# Mutating a minibinder against Cas2

The target is the CRISPR-associated endoribonuclease Cas2 from Bacteroidota.

Target sequence: MHYVITYDIEDDRLRTQTAKVLQRFGCARVQKSVFVAAQLEKRYLLQLQTALHQLLAKRLKPGESLLVFPLRHEHAPEIFVLGHNNILTTFDDPPRKTLL

Starting binder: MSFKLFSLLLGQMAEYFIAYLRANMKDPKILNNFINKFRSIYNEAMRKAYKVRGDEDKLDELAGKYVKMLQRLFMKGLEVIEEEEKAAAQ

Predicted structure:
Amino acid sequence: MHYVITYDIEDDRLRTQTAKVLQRFGCARVQKSVFVAAQLEKRYLLQLQTALHQLLAKRLKPGESLLVFPLRHEHAPEIFVLGHNNILTTFDDPPRKTLL
Amino acid sequence: MSFKLFSLLLGQMAEYFIAYLRANMKDPKILNNFINKFRSIYNEAMRKAYKVRGDEDKLDELAGKYVKMLQRLFMKGLEVIEEEEKAAAQ
């Protein structure tokens, strides 16, 4: 499964730390705050989410966030959201209709 | 980035976020407003990206702008869903 990781974080130090965690897990940077995890097994996805949670859960300010979502819509039951005072959340299968 | 990657990234984000809100948001008027905003952001992003489709540095800049806009709009949609769930639990 390919995953996209996007983050909206203002603090430069925290942005750098977030990028380093993503790179440690082999994620490829495609933009300053956008990474792709190619062919990531679920066990490594959980480890990545745990590492991001440990780094960010108490340090995100209101309006800041990090998202992890699958690249292909048909396999998209999983969004991992971190926000201010957020708890790890995974959601069920979304509808399969596409944007036209 | 290439224009192809730009298009894939922005299209997948908008499509995924809209699908998530359709599955979880109850108020149809508020939901439709979010869908229209996602489509507007996506259409503007694609129009601007097409104009500079051969310039990867400009595409990187546009991607940063529009990814942030889509993500922030999605987080607002999640706040609405949370408020709906709180209201339903009362």
């Amino acid at each position: 499964m390919h995953y996209v990781i996007t983050y909206d974080i203002e603090d430069d130090r925290l942005r750098t730390q977030t990028a380093k965690v993503l790179q440690r897990f082999g994620c490829a940077r495609v933009q300053k705050s956008v990474f792709v995890a190619a062919q990531l097994e679920k066990r490594y996805l959980l480890q990545l989410q745990t590492a991001l949670h440990q780094l960010l859960a108490k340090r995100l300010k209101p309006g800041e966030s990090l998202l992890v979502f699958p690249l292909r819509h048909e396999h998209a039951p999983e969004i991992f959201v971190l926000g201010h005072n957020n708890i790890l959340t995974t959601f069920d299968d979304p509808p399969r209709k596409t944007l036209l | 980035m290439s224009f192809k990657l730009f298009s894939l990234l922005l299209g997948q984000m908008a499509e995924y976020f809209i699908a998530y809100l359709r599955a979880n948001m109850k108020d149809p008027k508020i939901l439709n407003n979010f869908i229209n905003k996602f489509r507007s952001i996506y259409n503007e992003a694609m129009r601007k990206a097409y104009k500079v489709r051969g310039d990867e540095d400009k595409l990187d800049e546009l991607a940063g702008k529009y990814v942030k806009m889509l993500q922030r709009l999605f987080m607002k949609g999640l706040e609405v869903i949370e408020e709906e769930e709180k209201a339903a639990a009362q």

Every structure and binding outcome here is a computed prediction rather than a measurement.

## Y16V+N24Y

Problem: The starting binder is our parent, the best design so far. In its first helix, Tyr16 lies against target Phe69, Pro70, His73, Ala76 and Ile79 and hydrogen-bonds to target backbone, while Asn24 has no steady partner. Is binding predicted to improve with Y16V+N24Y?

Solution: No, it is predicted to be far worse, with no reliable pose. Either mutation, or their combination, could be responsible. The parent stays.

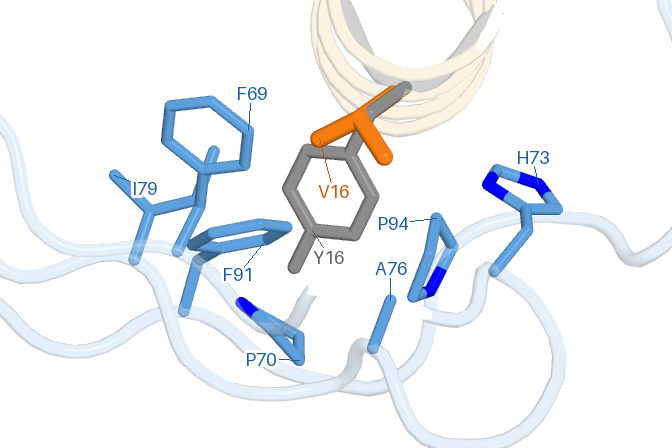
Y16V beside target Phe69, His73 and Ile79, with the old side chain gray, the new one orange and target residues blue. Throughout, dashed lines are the polar contacts of just the one model drawn; a bond that most other predictions lack is treated as absent in the text.

## Q71L

Problem: Binder Gln71, in the third helix, hydrogen-bonds to target Thr6 and Ser65 and touches Leu67. What does Q71L do to the modelled interaction?

Solution: It loosens it greatly, leaving no trustworthy pose. Leucine cannot hydrogen-bond through its side chain, so it probably strands polar groups on the target's strands. We keep the parent.

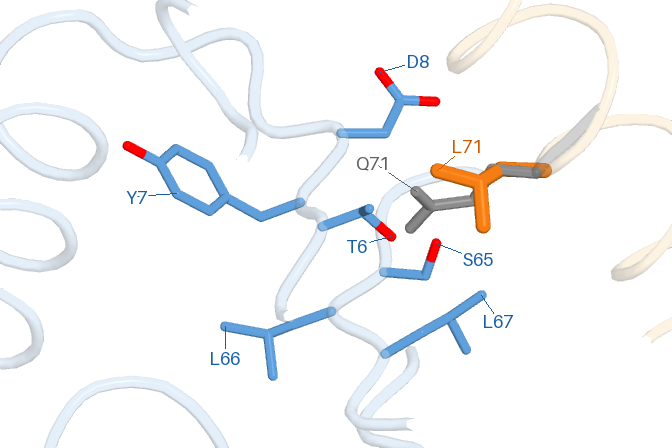
Q71L with target Thr6, Ser65 and Leu67.

## L5W+A23D

Problem: In the binder's first helix, Leu5 rests on target Val30 and Ala23 grazes Pro95. Is predicted binding lost with L5W+A23D?

Solution: Yes, it declines, so the parent remains. Trp5 reaches target Val30, Val36 and Leu99, Asp23 finds no lasting partner, and the pose shifts. The bulky ring may gain its contacts by displacing the binder, though the aspartate could also contribute.

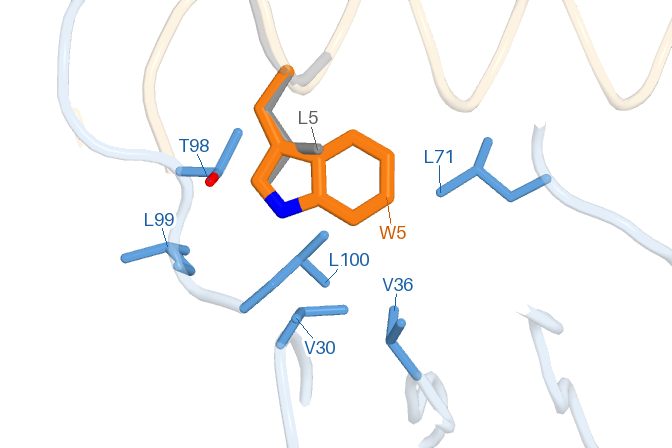
L5W with target Val30, Val36 and Leu99.

## E15Q+M75R

Problem: Binder Glu15 brushes target His73, and binder Met75 sits against Ser65 and Val81. Would we regret ordering E15Q+M75R?

Solution: Probably; predicted binding gets far worse, and the placement is uncertain. Burying arginine's charge against a valine is a plausible cause, but it is not tested alone. Neither mutation is kept.

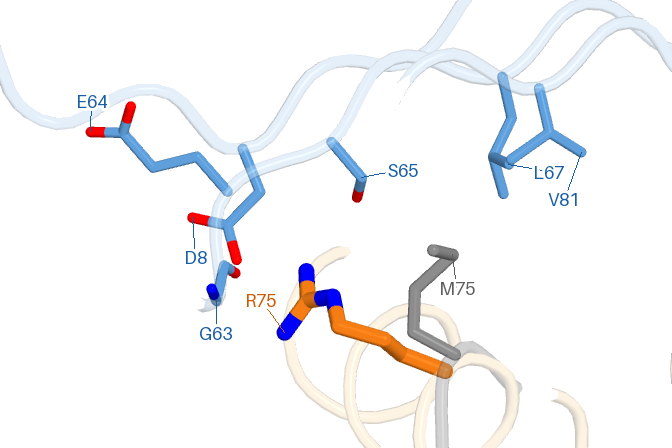
M75R with target Ser65, Leu67 and Val81.

## A49G

Problem: Ala49, in the binder's second helix, makes no steady target contact. In the model, does A49G tighten or loosen the complex?

Solution: It loosens it severely, and no convincing pose emerges. Contacts do not explain this; glycine favors helices less than alanine and may unsettle the fold. Alanine stays.

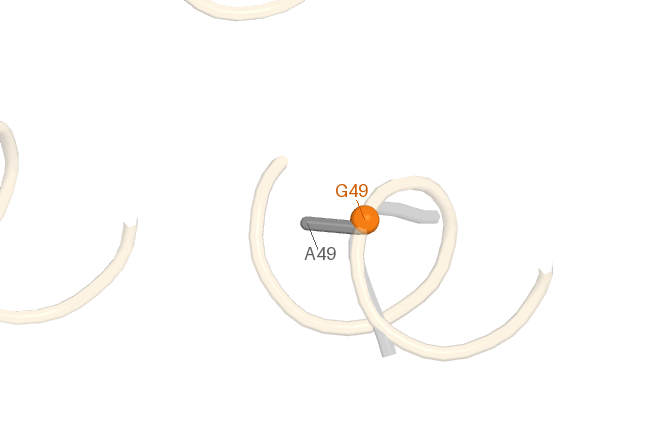
A49G, with no target residue near enough to draw.

## M13Q+E15A+R72M+M75F

Problem: Binder Met13 touches target Thr6 and Phe69, Glu15 skims His73, Arg72 forms salt bridges with Asp8 and Glu10, and Met75 meets Ser65 and Val81. Is this mutant expected to bind better?

Solution: No, far worse, without a dependable pose. Losing the salt bridges or putting a polar amide against target Phe69 could each hurt. The parent stands.

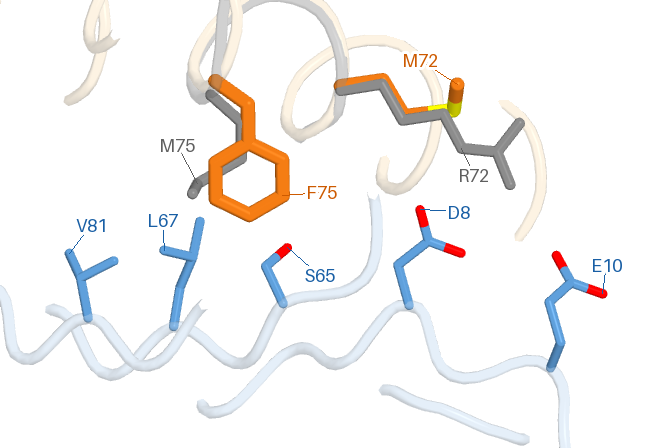
M75F and R72M with target Asp8, Glu10, Ser65 and Val81.

## G64Y+V67W+Q71W+L78Y

Problem: Along the binder's third helix, Gly64 grazes target Gln31, Val67 touches Thr6 and Val34, Gln71 bonds to Thr6 and Ser65, and Leu78 meets Val81. What do these mutations do to the predicted interaction?

Solution: They loosen it drastically, and the model cannot place the binder confidently. Four large rings probably crowd this face while sacrificing the glutamine's bonds. All are dropped.

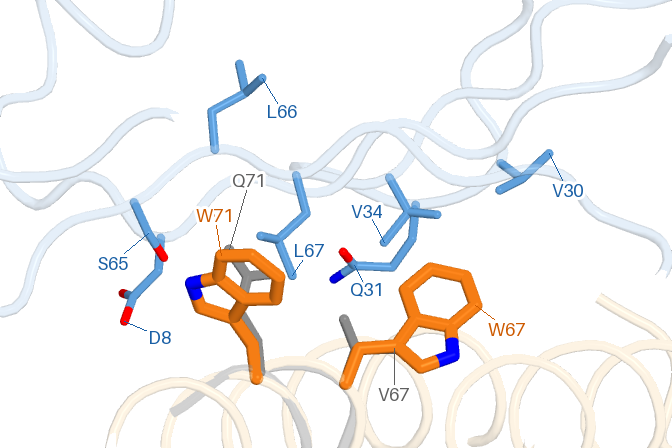
Q71W and V67W with target Val34, Ser65 and Leu67.

## L9I+Y20F+A23S+R72Q

Problem: Binder Leu9 rests on target Val34, Tyr20 and Ala23 brush Ile79 and Pro95 respectively, and Arg72 pairs with Asp8 and Glu10. Is modelled binding lost?

Solution: Yes, it falls steeply, and we keep the parent. The pose shifts: Phe20 settles on target Pro77 and Ile79, but Ile9 only skims Val30 and Val34, Ser23 has no steady partner, and binder Phe17 leaves Phe69. Gln72 offers just a hydrogen bond to Asp8. Weaker packing and lost charge pairing may outweigh the gain.

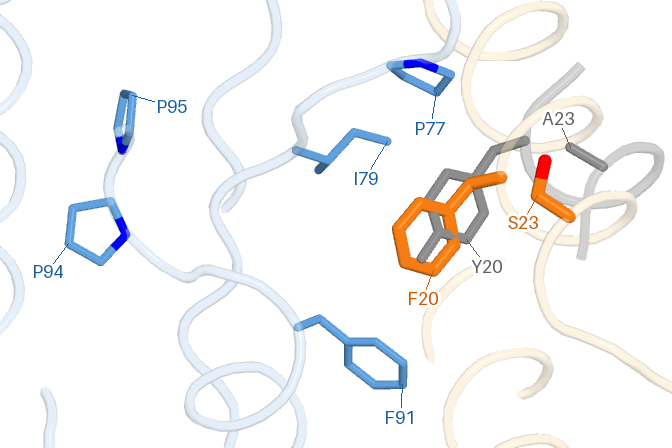
Y20F and A23S with target Pro77, Ile79 and Pro95.

## Q12A+G64D

Problem: Binder Gln12 leans on Leu71 in a target loop, and binder Gly64 lightly touches Gln31. Would we regret ordering Q12A+G64D?

Solution: No, it improves predicted binding and becomes the parent. Ala12 only grazes target Leu71, while Asp64 hydrogen-bonds to Gln31. Binder Ala63 and Leu78 gain contacts with Gln31 and Leu88 respectively. The new bond or the trimmed side chain may improve seating; we cannot separate them.

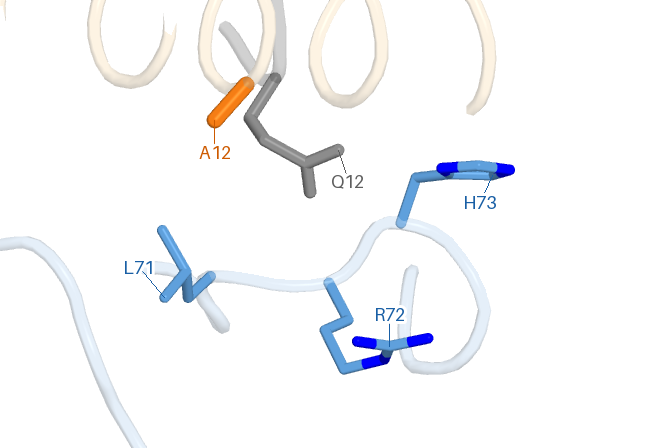
Q12A with target Leu71, Arg72 and His73.

## Y16V

Problem: Binder Tyr16 still covers target Phe69, Pro70, His73, Ala76 and Ile79, bonding to Ala76's backbone. Does Y16V alone tighten or loosen the modelled complex?

Solution: It tightens it and is carried forward. Val16 contacts target Phe69, His73, Pro77 and Ile79. Binder Phe17 gains Ile79, Ala19 gains Pro77 and Val67 gains Thr6, although Leu78 loses Leu88. A compact nonpolar side chain may let the helix settle closer, repaying the lost hydrogen bond.

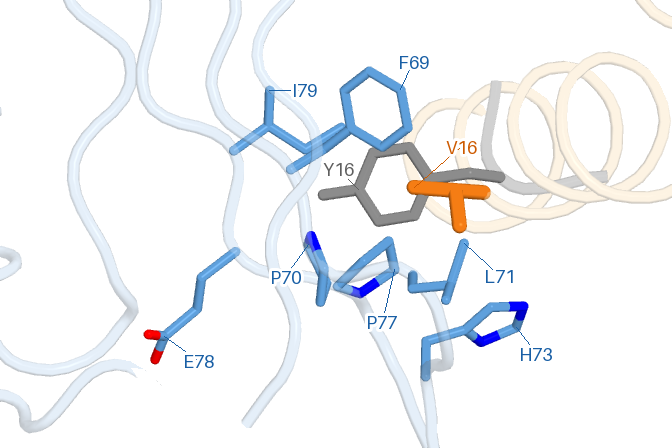
Y16V with target Phe69, His73, Pro77 and Ile79.

## D60L

Problem: Binder Asp60, in the third helix, makes glancing contact with target Gln31. Is predicted binding better with D60L?

Solution: No, about the same, so the parent stays. Leu60 packs against target Gln31; binder Val16 and Tyr20 gain Ala76, while Val16 and Ala19 lose Pro77. Nonpolar contact with a polar partner apparently adds little here.

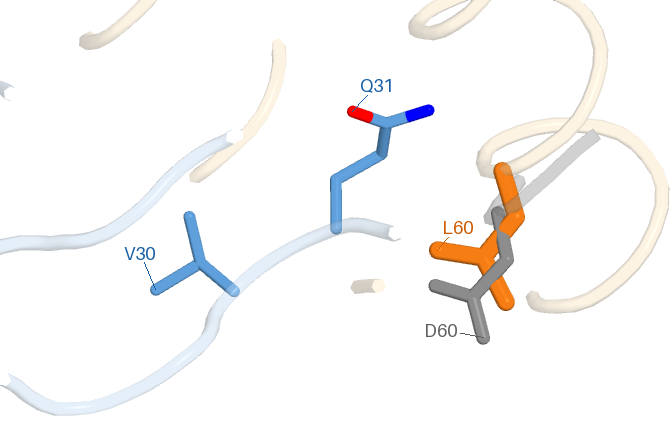
D60L with target Val30 and Gln31.

## A12L+E15V+A63S+Q71F

Problem: Binder Ala12 and Glu15 skim target Leu71 and His73 respectively, Ala63 touches Gln31, and Gln71 bonds to Thr6 and Ser65. What happens to the computed interaction?

Solution: It loosens sharply, with no credible pose, and the mutant is discarded. Phenylalanine cannot replace glutamine's hydrogen bonds, which fits the Q71L result, though the other mutations may contribute.

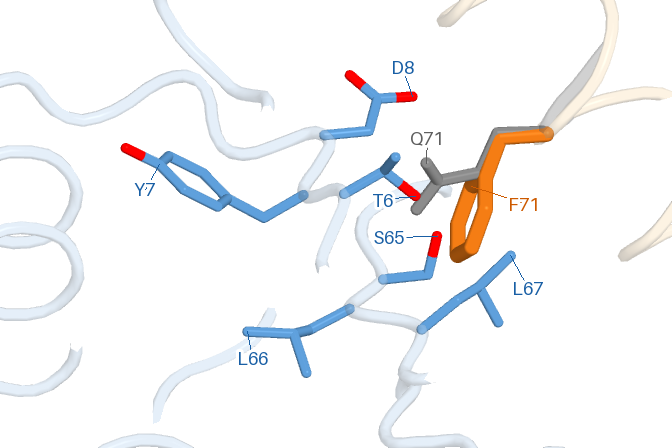
Q71F with target Thr6, Ser65 and Leu67.

## N24Y+K37S+D64G+E85R

Problem: Binder Asn24, Lys37 and Glu85 lack steady target contacts, while Asp64 bonds to target Gln31. Is predicted binding lost with this mutant?

Solution: No, it is gained, and this becomes the parent. Tyr24 reaches target Pro77, Pro95 and Lys97 and hydrogen-bonds to Lys97's backbone. Ser37 and Arg85 have no steady partners, and Gly64 gives up its bond. Binder Val16 and Tyr20 gain Ala76, while Val16 and Ala19 lose Pro77.

Tyrosine's reach is the likeliest benefit, though it is not isolated. Notice that Y16V+N24Y scarcely suited the starting binder, yet both now sit in the parent: the surrounding sequence seems to matter.

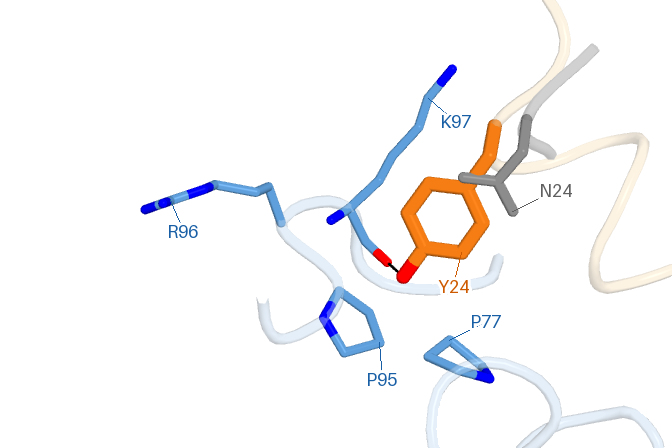
N24Y with target Pro77, Pro95 and Lys97.

## V16N

Problem: Binder Val16 now nestles among target Phe69, Pro70, His73, Ala76 and Ile79. Would we regret ordering V16N?

Solution: Probably; predicted binding gets worse, so valine stays. Asn16 keeps target Phe69 and His73 and bonds to Pro70's backbone, but loses Ala76 and Ile79. Binder Tyr20 loses Ala76 and Tyr24 loses Pro77, although Arg72 regains Glu10. This patch seems to value compact nonpolar packing over a hydrogen bond.

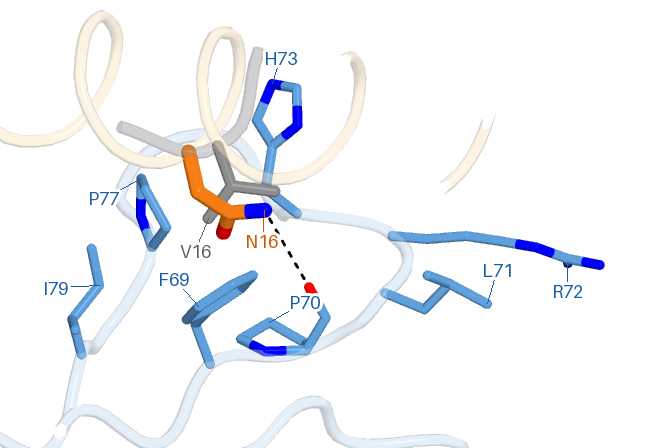
V16N with target Phe69, Pro70, His73 and Ile79.

## M1I+M13W+F74I+M75W

Problem: Binder Met1 touches target Gln31, Met13 meets Phe69, Phe74 covers Leu67 and Ile79, and Met75 meets Ser65 and Val81. Do these mutations tighten or loosen the modelled complex?

Solution: They loosen it greatly, leaving the pose unresolved. All remain hydrophobic, so shape is the likely trouble: tryptophans may crowd where flexible methionines fit. The parent remains.

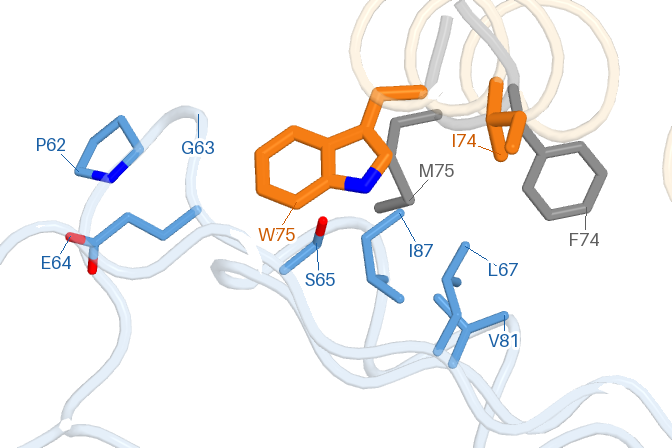
M75W and F74I with target Ser65, Leu67 and Val81.

## Q71L+M75H

Problem: Binder Gln71 bonds to the side chains and backbone of target Thr6 and Ser65; a turn away, Met75 touches Ser65 and Val81. Is binding predicted to improve?

Solution: No, it is far worse in the model, with no reliable pose. Q71L was already damaging alone in the starting binder, so histidine's share is unknown. We keep the parent.

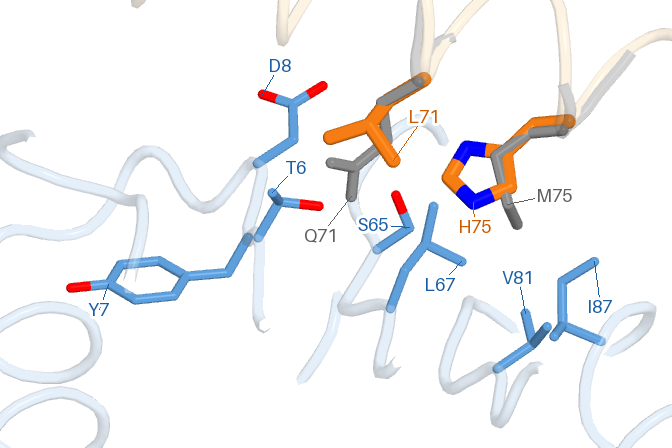
Q71L and M75H with target Thr6, Ser65 and Val81.

## What this target wants

The best design carries Q12A+Y16V+N24Y+K37S+E85R, with position 64 back to glycine. It has a confidently modelled interface and is predicted to bind far better than the start.

Final binder: MSFKLFSLLLGAMAEVFIAYLRAYMKDPKILNNFINSFRSIYNEAMRKAYKVRGDEDKLDELAGKYVKMLQRLFMKGLEVIEEERKAAAQ

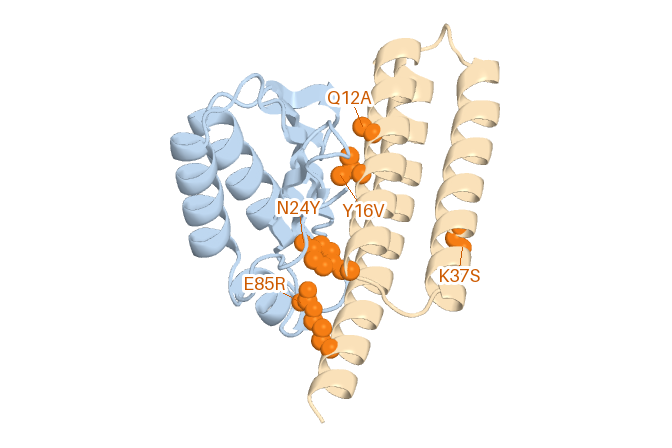
The final complex, with the target pale blue, the binder pale orange and side chains that differ from the start as orange spheres.

On the binder's first helix, the predictions favor nonpolar packing: Leu5 and Leu9 on target Val30 and Val34, and Met13, Val16 and Phe17 around target Phe69. Position 16 does best compact and hydrophobic, while tyrosines at 20 and 24 extend the interface over target Pro77 toward Lys97.

On the third helix, they favor Gln71 hydrogen-bonding to target Thr6 and Ser65, and Arg72 pairing with Asp8. Binder Val67, Phe74, Met75 and Leu78 supply the surrounding packing against the target's strands.

They disfavor a hydrophobic residue at binder position 71, asparagine at 16 and glycine at 49. Mutants that replace Arg72 or Met75, or crowd the interface with tryptophan, also fare poorly, though those mutations never come alone.